# Antibody recognition of a bacterial DUF1902 domain-containing protein

This site on a bacterial DUF1902 domain-containing protein posed a mixed chemical problem. Nonpolar side chains on helices and strands lay beside acidic residues and polar backbone, so an antibody Fv had to cover greasy surface without stranding groups that would otherwise bond to water.

Target sequence: MEYVVTIAWDGEANVWTASSDDVKGLVLEAGSIDALMERVRHAVPELLTLNKQNTDDRTVLHFYIEKSERMYA

Starting Fv: VH: EVQLVQSGAEVKKPGASVKVSCKASGYSLLEGRIHWVRQAPGQGLEWIGGIFPLLDFTFYRRKFQGRVTMTADTSTSTVYMELSSLRSEDTAVYYCARALVEELRYFDYWGQGTLVTVSS VL: DVQVTQSPSSLSASVGDRVTITCRSSQSHSQSTGKVTISWYLHKPGKAPQLLIYEVSKRASGVPDRFSGSGSGTDFTLTISSLQPEDFATYYCQQSKLTRFTFGQGTKVEIK

Backbone model:
């Protein structure tokens, strides 16, 4: 199973955010990408169990990291 | 039936702390999040923050960062919000509200409210 | 902080009137990096707030058909097609974005 996790910068809150359409209820934040990815790794098994979603030793998390900045402001 | 029952009214002096409880019944505390919202006299609703007990993870509005702490006790199905360094402008009715893990973007059940009065 | 502004701040109306309340967000719902949405709540003195509309236009369970929501981008509306005596209350829109929530300042609907 492969689950996509999107990491994006929230300029309003000045934090990195994690969310996923594949893992229901995954909405987390942290001050750094490394801290956020660690939180996601611990959270995903708990959420998959709560949601009765498939998890096994071949489960893969695909992290997609996105940051947009205005070029001319 | 889902129910959120809050602790009773509190009167505090400036500089003190208050801890308000919110006991959930009719669902598992692990199935959702508990958020806190307040309303000062003559003002609108103001979101304070929330806690996701399953992950022991908290989200605080920047305004309250450093003064608010939220905790959960899953064995008693109770969430707590503690607000420190109280000021007169913290006088408000404080509500707890639920968001399910699948429906994170709105609050479907609310507690009855707890009046916190801060006066000298 | 994201601001959410309601208009009007108050209004007077009679039973049977059509009432429209608007909600404007300082941040567009068309941004690609996070899902944002709008919900509407009813609040009466001495009672807890009550969810009316979620995800812009979906009525919560038990909410009468006279309540409807619409909108896109930065502008959203709550419409009460025929105001009833129990509808005199303060109405709040709420924007949610991931971990963050912002309420509008409220619109008080009073009996004329």
């Amino acid at each position: 199973m492969e689950y996509v996790v999107t990491i994006a910068w929230d300029g309003e809150a000045n934090v990195w955010t994690a969310s996923s359409d594949d893992v229901k209820g995954l909405v987390l934040e942290a001050g750094s990408i490394d801290a956020l990815m660690e939180r996601v790794r611990h959270a995903v098994p708990e959420l998959l169990t709560l949601n009765k979603q498939n998890t096994d030793d071949r489960t893969v998390l695909h992290f997609y990291i996105e940051k947009s900045e205005r070029m001319y402001a | 039936e889902v129910q959120l029952v809050q602790s009773g009214a509190e009167v505090k002096k400036p500089g003190a702390s208050v801890k308000v409880s919110c006991k959930a019944s009719g669902y598992s505390l692990l199935e959702g999040r508990i958020h806190w919202v307040r309303q000062a006299p003559g003002q609108g609703l103001e979101w304070i923050g929330g806690i996701f007990p399953l992950l022991d993870f908290t989200f605080y509005r920047r305004k309250f960062q450093g003064r608010v702490t939220m905790t959960a006790d899953t064995s008693t199905s109770t969430v707590y919000m503690e607000l420190s360094s109280l000021r007169s402008e913290d006088t408000a009715v404080y509500y707890c509200a639920r968001a399910l893990v699948e429906e994170l973007r709105y609050f479907d059940y609310w507690g009855q409210g707890t009046l916190v009065t801060v006066s000298s | 902080d994201v601001q959410v502004t309601q208009s009007p701040s108050s209004l007077s109306a009679s039973v049977g009137d059509r009432v429209t309340i608007t909600c404007r967000s300082s941040q567009s719902h068309s941004q690609s990096t996070g899902k944002v949405t709008i919900s509407w709540y009813l609040h009466k003195p001495g009672k807890a707030p009550q969810l009316l509309i979620y995800e812009v236009s979906k009525r919560a369970s038990g909410v009468p058909d006279r309540f409807s929501g619409s909108g896109s981008g930065t502008d959203f509306t709550l419409t009460i097609s025929s105001l009833q005596p129990e509808d005199f209350a303060t109405y709040y829109c709420q924007q949610s974005k991931l971990t963050r929530f912002t309420f509008g300042q409220g619109t008080k609907v009073e009996i004329k």

All structures and binding changes were computed, not measured. Numbering is sequential along each chain. Antibody residues carry VH or VL, and unlabelled residues belong to the target. Each candidate was compared with the best design up to that point, the parent sequence.

## The loops facing the helical patch and strands

The first candidate was VH Val101Ile + VL Thr99Ser. The valine had rested against Gly25 and Leu50, and the threonine had hydrogen-bonded to Glu29. Predicted binding was essentially unchanged, so the parent sequence stayed. Isoleucine reached Leu47 and Leu50 while serine lost the bond, changes that may have cancelled.

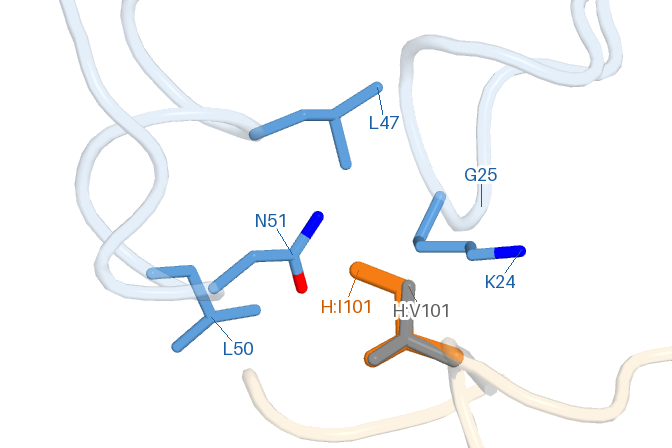
VH Val101Ile near Gly25, Leu47 and Leu50, with the old side chain gray, the new one orange and target residues blue. Each close-up shows one of several predicted models, with close polar atoms joined by dashes; a bond that most other predictions lack is treated as absent in the text.

VH Leu30Ile + VL Thr33Asn replaced a leucine that grazed Leu50 and a threonine lying against Glu66. The predicted effect was neutral, and neither swap was kept. Isoleucine met Leu50 more fully, but asparagine found no lasting partner, suggesting an even trade.

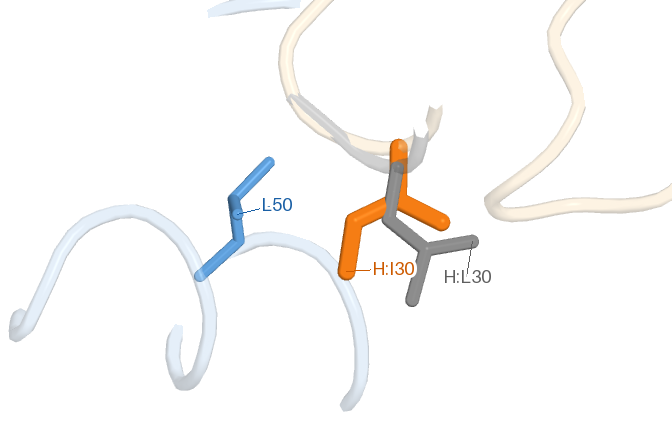
VH Leu30Ile beside Leu50.

In VH Phe57His + VL Leu98Val, the phenylalanine had covered Leu28, Glu29 and Arg39, and the leucine Thr17 and Val27. Predicted binding stayed about level, and the parent sequence stood. Histidine preserved the ring's contacts and hydrogen-bonded to Arg39 and the Glu29 backbone. Those gains were perhaps offset at Val27, which lost both the leucine contact and a backbone bond to VH Arg33.

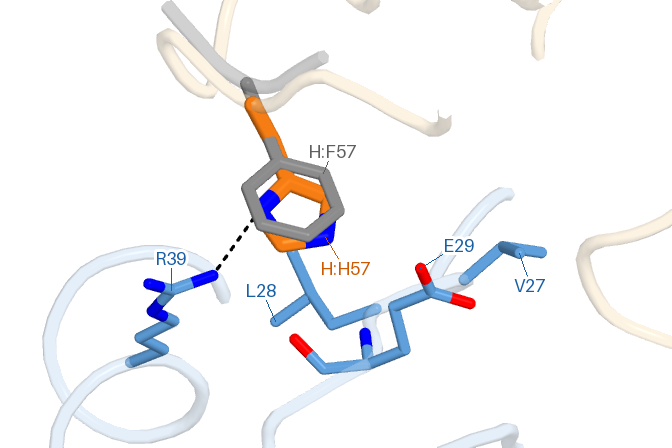
VH Phe57His with Leu28, Glu29 and Arg39.

VH Phe107Trp + VL Leu98Gly enlarged a residue with no stable target contact and removed that same leucine from Thr17 and Val27. The modelled interface improved, and this became the parent sequence. Tryptophan stayed off the target and glycine only brushed Val27, but VL Lys97 settled against Asp10 and VL Thr99 against Leu28. Glycine may have let CDR-L3 seat better, although neither swap was tested alone.

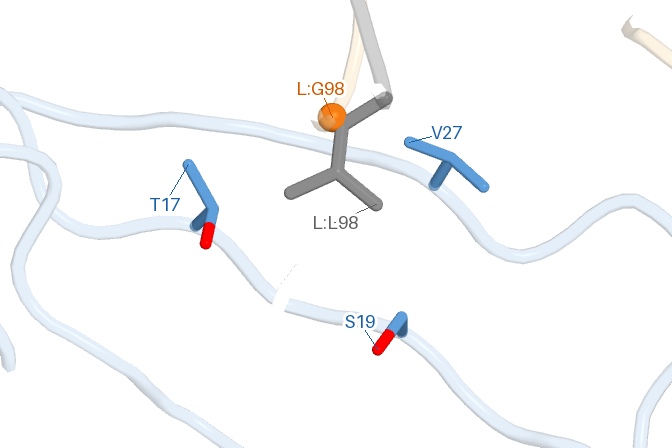
VL Leu98Gly near Thr17, Ser19 and Val27.

## Around the Gly25–Glu29 segment

VH Leu104Ile + VL Lys35Leu altered a leucine spanning Gly25 and Val27 and a lysine salt-bridged to Asp21. The pair was predicted to weaken binding and was dropped. Isoleucine held only Val27, and the new leucine made no steady contact. Reduced packing or the lost charge pair could have been responsible.

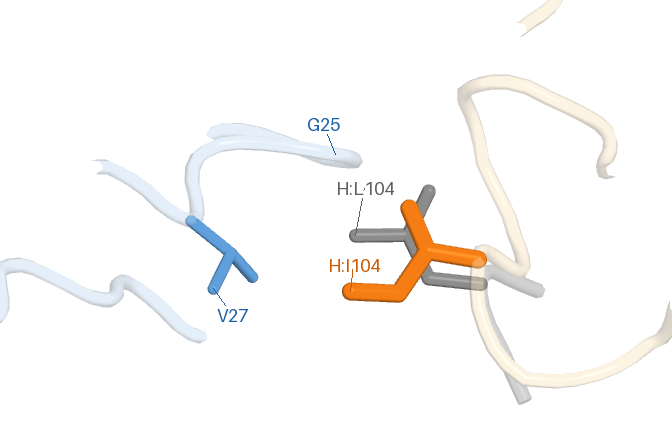
VH Leu104Ile with Gly25 and Val27.

Next came VH Phe57Tyr + VH Leu104Pro, changing the ring over Leu28, Glu29 and Arg39 and the leucine over Gly25 and Val27. Predicted binding was reduced, so both were discarded. Tyrosine exchanged packing against Glu29 for a bond to its backbone, while proline retained both neighbours. The contacts left the decline unexplained, though desolvating the hydroxyl or constraining CDR-H3 might have been costly.

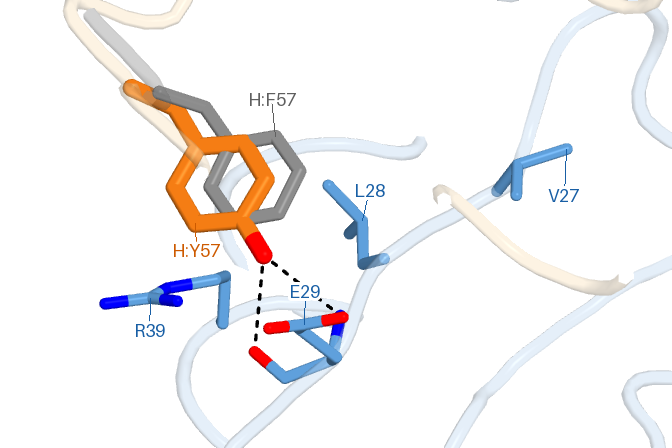
VH Phe57Tyr beside Leu28, Glu29 and Arg39.

VH Phe57Arg + VL Gly98Phe replaced the same ring and the glycine that skimmed Val27. The predicted effect was negative, leaving the parent sequence in place. Arginine kept only Arg39, where like charges probably repelled. The new phenylalanine reached Asp10 and Thr17, but VL Lys97 lost its packing against Asp10.

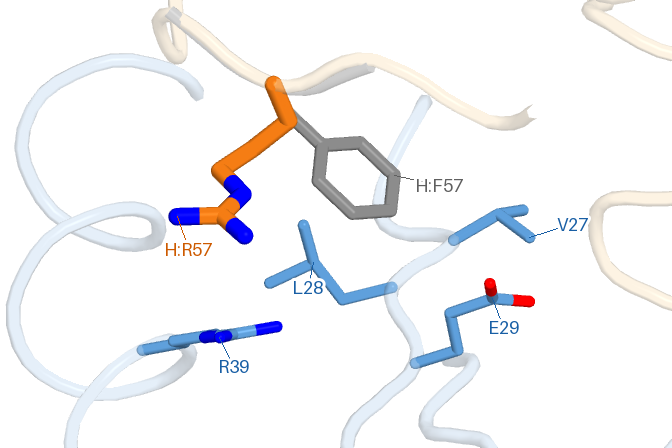
VH Phe57Arg with Leu28, Glu29 and Arg39.

In VH Leu104His + VL Thr99Trp, the leucine had covered Gly25 and Val27, while the threonine had touched Val27 and Leu28 and bonded to Glu29. The modelled interface deteriorated sharply, and the candidate was rejected. Histidine retained only Val27, and tryptophan lay against Ser19 and Val27 without the Glu29 bond. VH Arg33 also lost its bond to Val27, and VL Lys35 its bridge to Asp21, suggesting that the bulkier rings disturbed their surroundings.

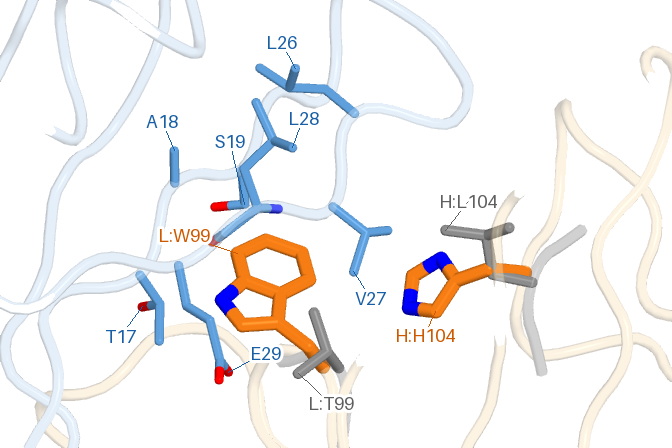
VL Thr99Trp + VH Leu104His near Ser19, Val27, Leu28 and Glu29.

VH Val101Leu + VL Thr33Ser + VL Arg100Lys involved three loops. The valine had touched Leu50 and shared a backbone bond with Gly25, the threonine had by then met Ala8, and the arginine had lain against Ala13 while pairing with Glu29. Predicted binding was greatly reduced, and nothing was carried forward. Leucine preserved the valine's contacts and lysine the salt bridge, but the Ala8 and Ala13 contacts vanished, as did that between VH Leu55 and Glu46. These modest losses did not readily explain so large a drop.

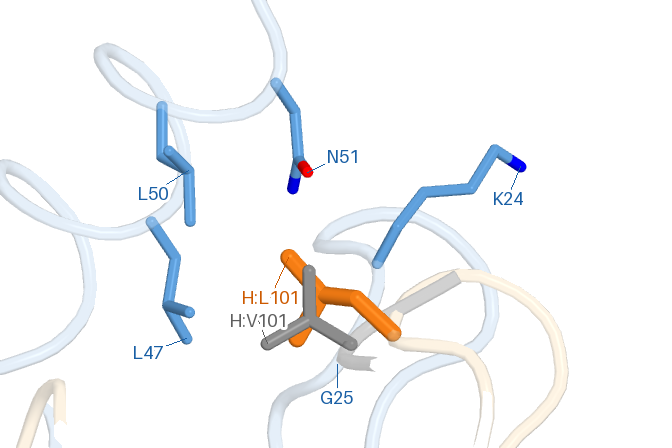
VH Val101Leu near Gly25, Leu47 and Leu50.

VH Phe57Tyr + VL Thr33Ser revisited the ring over Leu28, Glu29 and Arg39 and the threonine at Ala8. This combination was predicted to weaken binding and was set aside. Tyrosine bonded to Arg39 and the Glu29 backbone but again lost Glu29 packing, while serine merely grazed Trp9. The added hydrogen bonds apparently did not repay the lost packing.

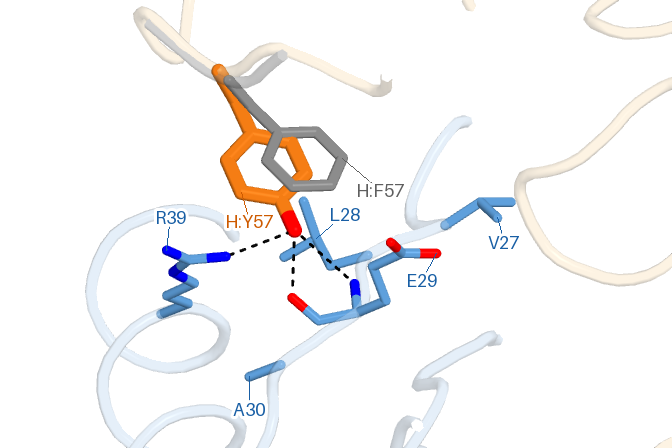
VH Phe57Tyr among Leu28, Glu29, Ala30 and Arg39.

## CDR-L1 and the acidic edge

VL Gln31Pro + VL Thr33Pro replaced a glutamine without a steady partner and the threonine touching Ala8. The predicted effect was positive, and both prolines entered the parent sequence. VL Pro31 made no lasting contact, whereas VL Pro33 leaned on Asp21 and bonded through its backbone to Ser19. VL Lys97 gained a salt bridge to Glu12 as VL Lys35 lost its bridge to Asp21. Because proline restricts backbone motion, the pair may have stabilised a suitable loop shape.

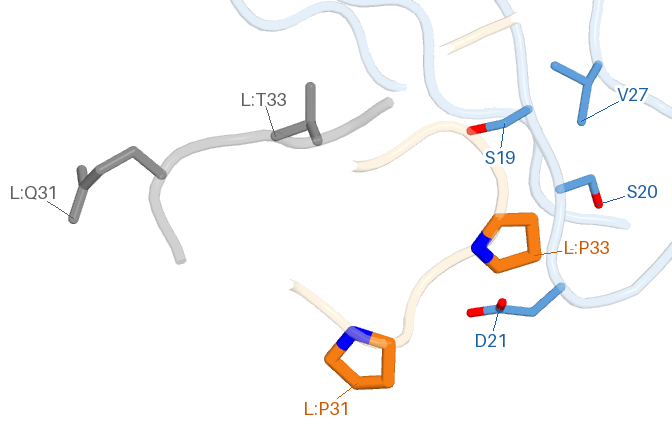
VL Gln31Pro + VL Thr33Pro near Ser19 and Asp21, with the old binder laid onto the new pose.

## The VH loops between helix and strand

VH Gly32Ala + VH Glu102Gln changed two residues that lacked consistent target contacts. With predicted binding about the same, neither was adopted. Alanine remained unengaged and glutamine hydrogen-bonded to Asn51, a gain possibly balanced by loss of the bond between VL Pro33 and Ser19.

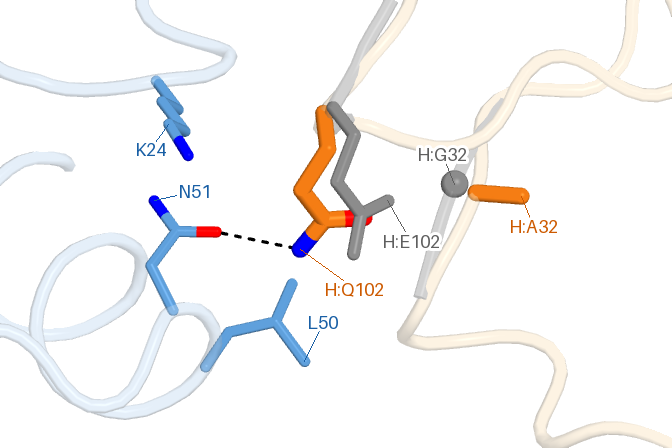
VH Gly32Ala + VH Glu102Gln with Lys24, Leu50 and Asn51.

In VH Glu31Asp + VH Phe52Ala + VL Thr37Ser, the glutamate had brushed Leu50, the phenylalanine had pressed against Leu47, and the threonine had lacked a steady partner. The swaps were predicted to strengthen binding and joined the parent sequence. Aspartate still only brushed Leu50, and neither alanine nor serine engaged the target, but VH Leu55 moved from Glu46 to Leu47. Removing the ring may have made room for this nonpolar pairing, though its contribution was not isolated.

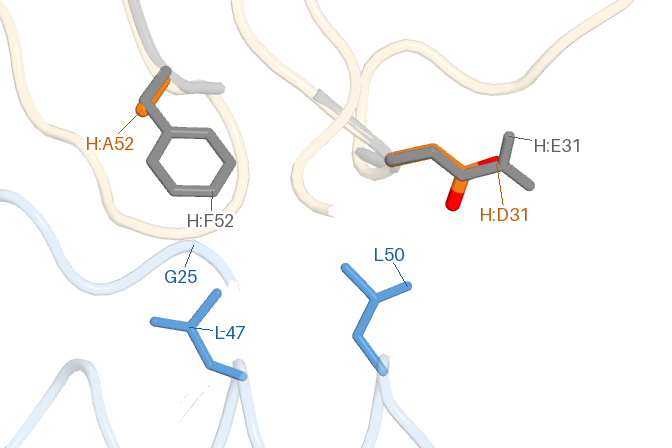
VH Glu31Asp + VH Phe52Ala near Gly25, Leu47 and Leu50.

VH Leu54Tyr + VH Phe57Val exchanged the leucine against Glu46 and Leu50 and the ring over Leu28, Glu29 and Arg39. The predicted effect was strongly negative, and the parent sequence remained. The antibody shifted, with tyrosine bonding to the Gly25 backbone and touching Leu47, and valine holding only Leu28. VH Arg33 lost its backbone bonds to Gly25 and Val27, plausibly because tyrosine intruded while the smaller valine gave less support.

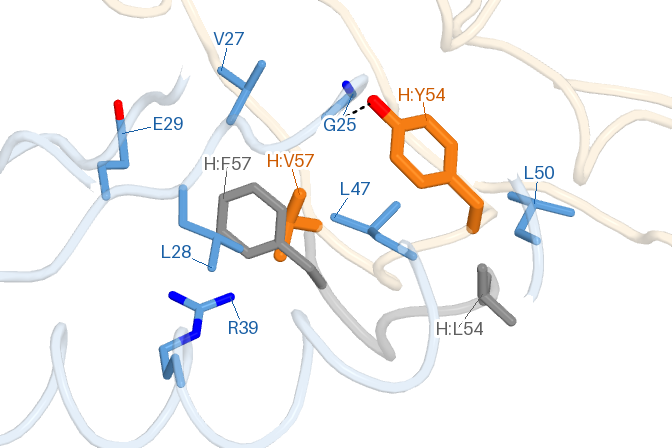
VH Leu54Tyr + VH Phe57Val with Gly25, Leu28, Arg39 and Leu47.

VH Arg33Trp + VL Gln27Arg replaced the arginine bonded to the Gly25 and Val27 backbone and a glutamine just reaching Glu12. The modelled interface deteriorated markedly, and both swaps were dropped. The pose moved, with tryptophan resting on Val27, the new arginine unpartnered and VL Lys35 losing a salt bridge to Glu66. Tryptophan probably could not reproduce arginine's array of hydrogen-bond donors.

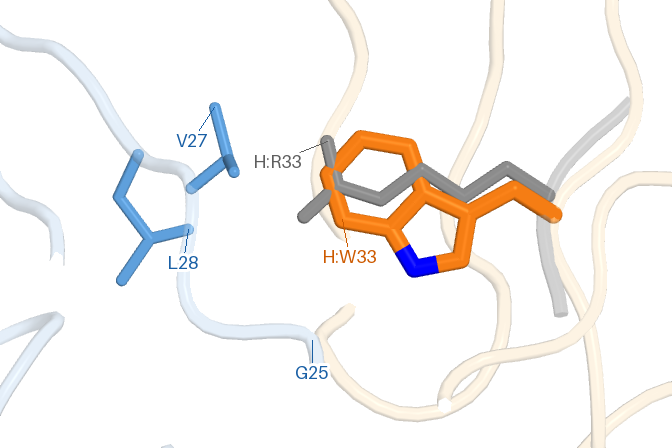
VH Arg33Trp beside Gly25, Val27 and Leu28.

## The whole interface

The best design carried VH Glu31Asp + VH Phe52Ala + VH Phe107Trp + VL Gln31Pro + VL Thr33Pro + VL Thr37Ser + VL Leu98Gly. Its predicted binding was greatly improved over the start, and its interface was modelled with confidence.

Final Fv: VH: EVQLVQSGAEVKKPGASVKVSCKASGYSLLDGRIHWVRQAPGQGLEWIGGIAPLLDFTFYRRKFQGRVTMTADTSTSTVYMELSSLRSEDTAVYYCARALVEELRYWDYWGQGTLVTVSS VL: DVQVTQSPSSLSASVGDRVTITCRSSQSHSPSPGKVSISWYLHKPGKAPQLLIYEVSKRASGVPDRFSGSGSGTDFTLTISSLQPEDFATYYCQQSKGTRFTFGQGTKVEIK

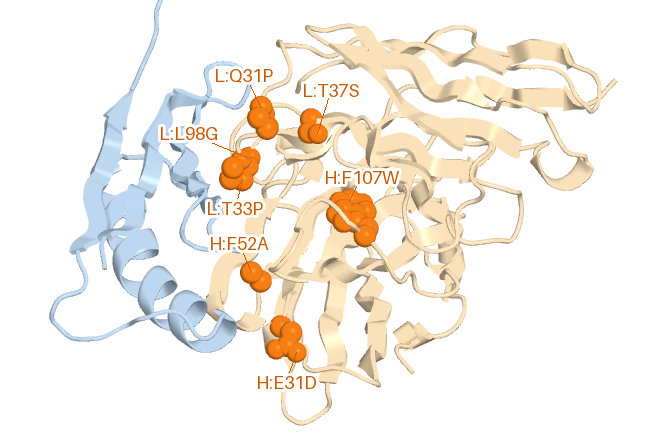
The final complex, with the target pale blue, the binder pale orange and side chains differing from the start as orange spheres.

Since swaps always came in groups, preferences at single positions remained inferences. At the centre, the predictions favored VH Arg33 donating hydrogen bonds to the Gly25 and Val27 backbone. Around it they favored aliphatic side chains, with VH Leu54, VH Leu55 and VH Val101 on the helical patch and VH Leu104 over Gly25 and Val27. VH position 57 suited a flat ring, phenylalanine or possibly histidine.

On the acidic side, the predictions favored VL Lys97 pairing with Asp10 and Glu12, VL Lys35 with Glu66, and VL Arg100 with Glu29, which also bonded to the small, polar VL Thr99. They also favored prolines in CDR-L1 and little bulk at VL position 98 and VH position 52. They argued against positive charge beside Arg39, tyrosine or valine at VH position 57, and large aromatics at VH positions 33 and 54 or VL position 99.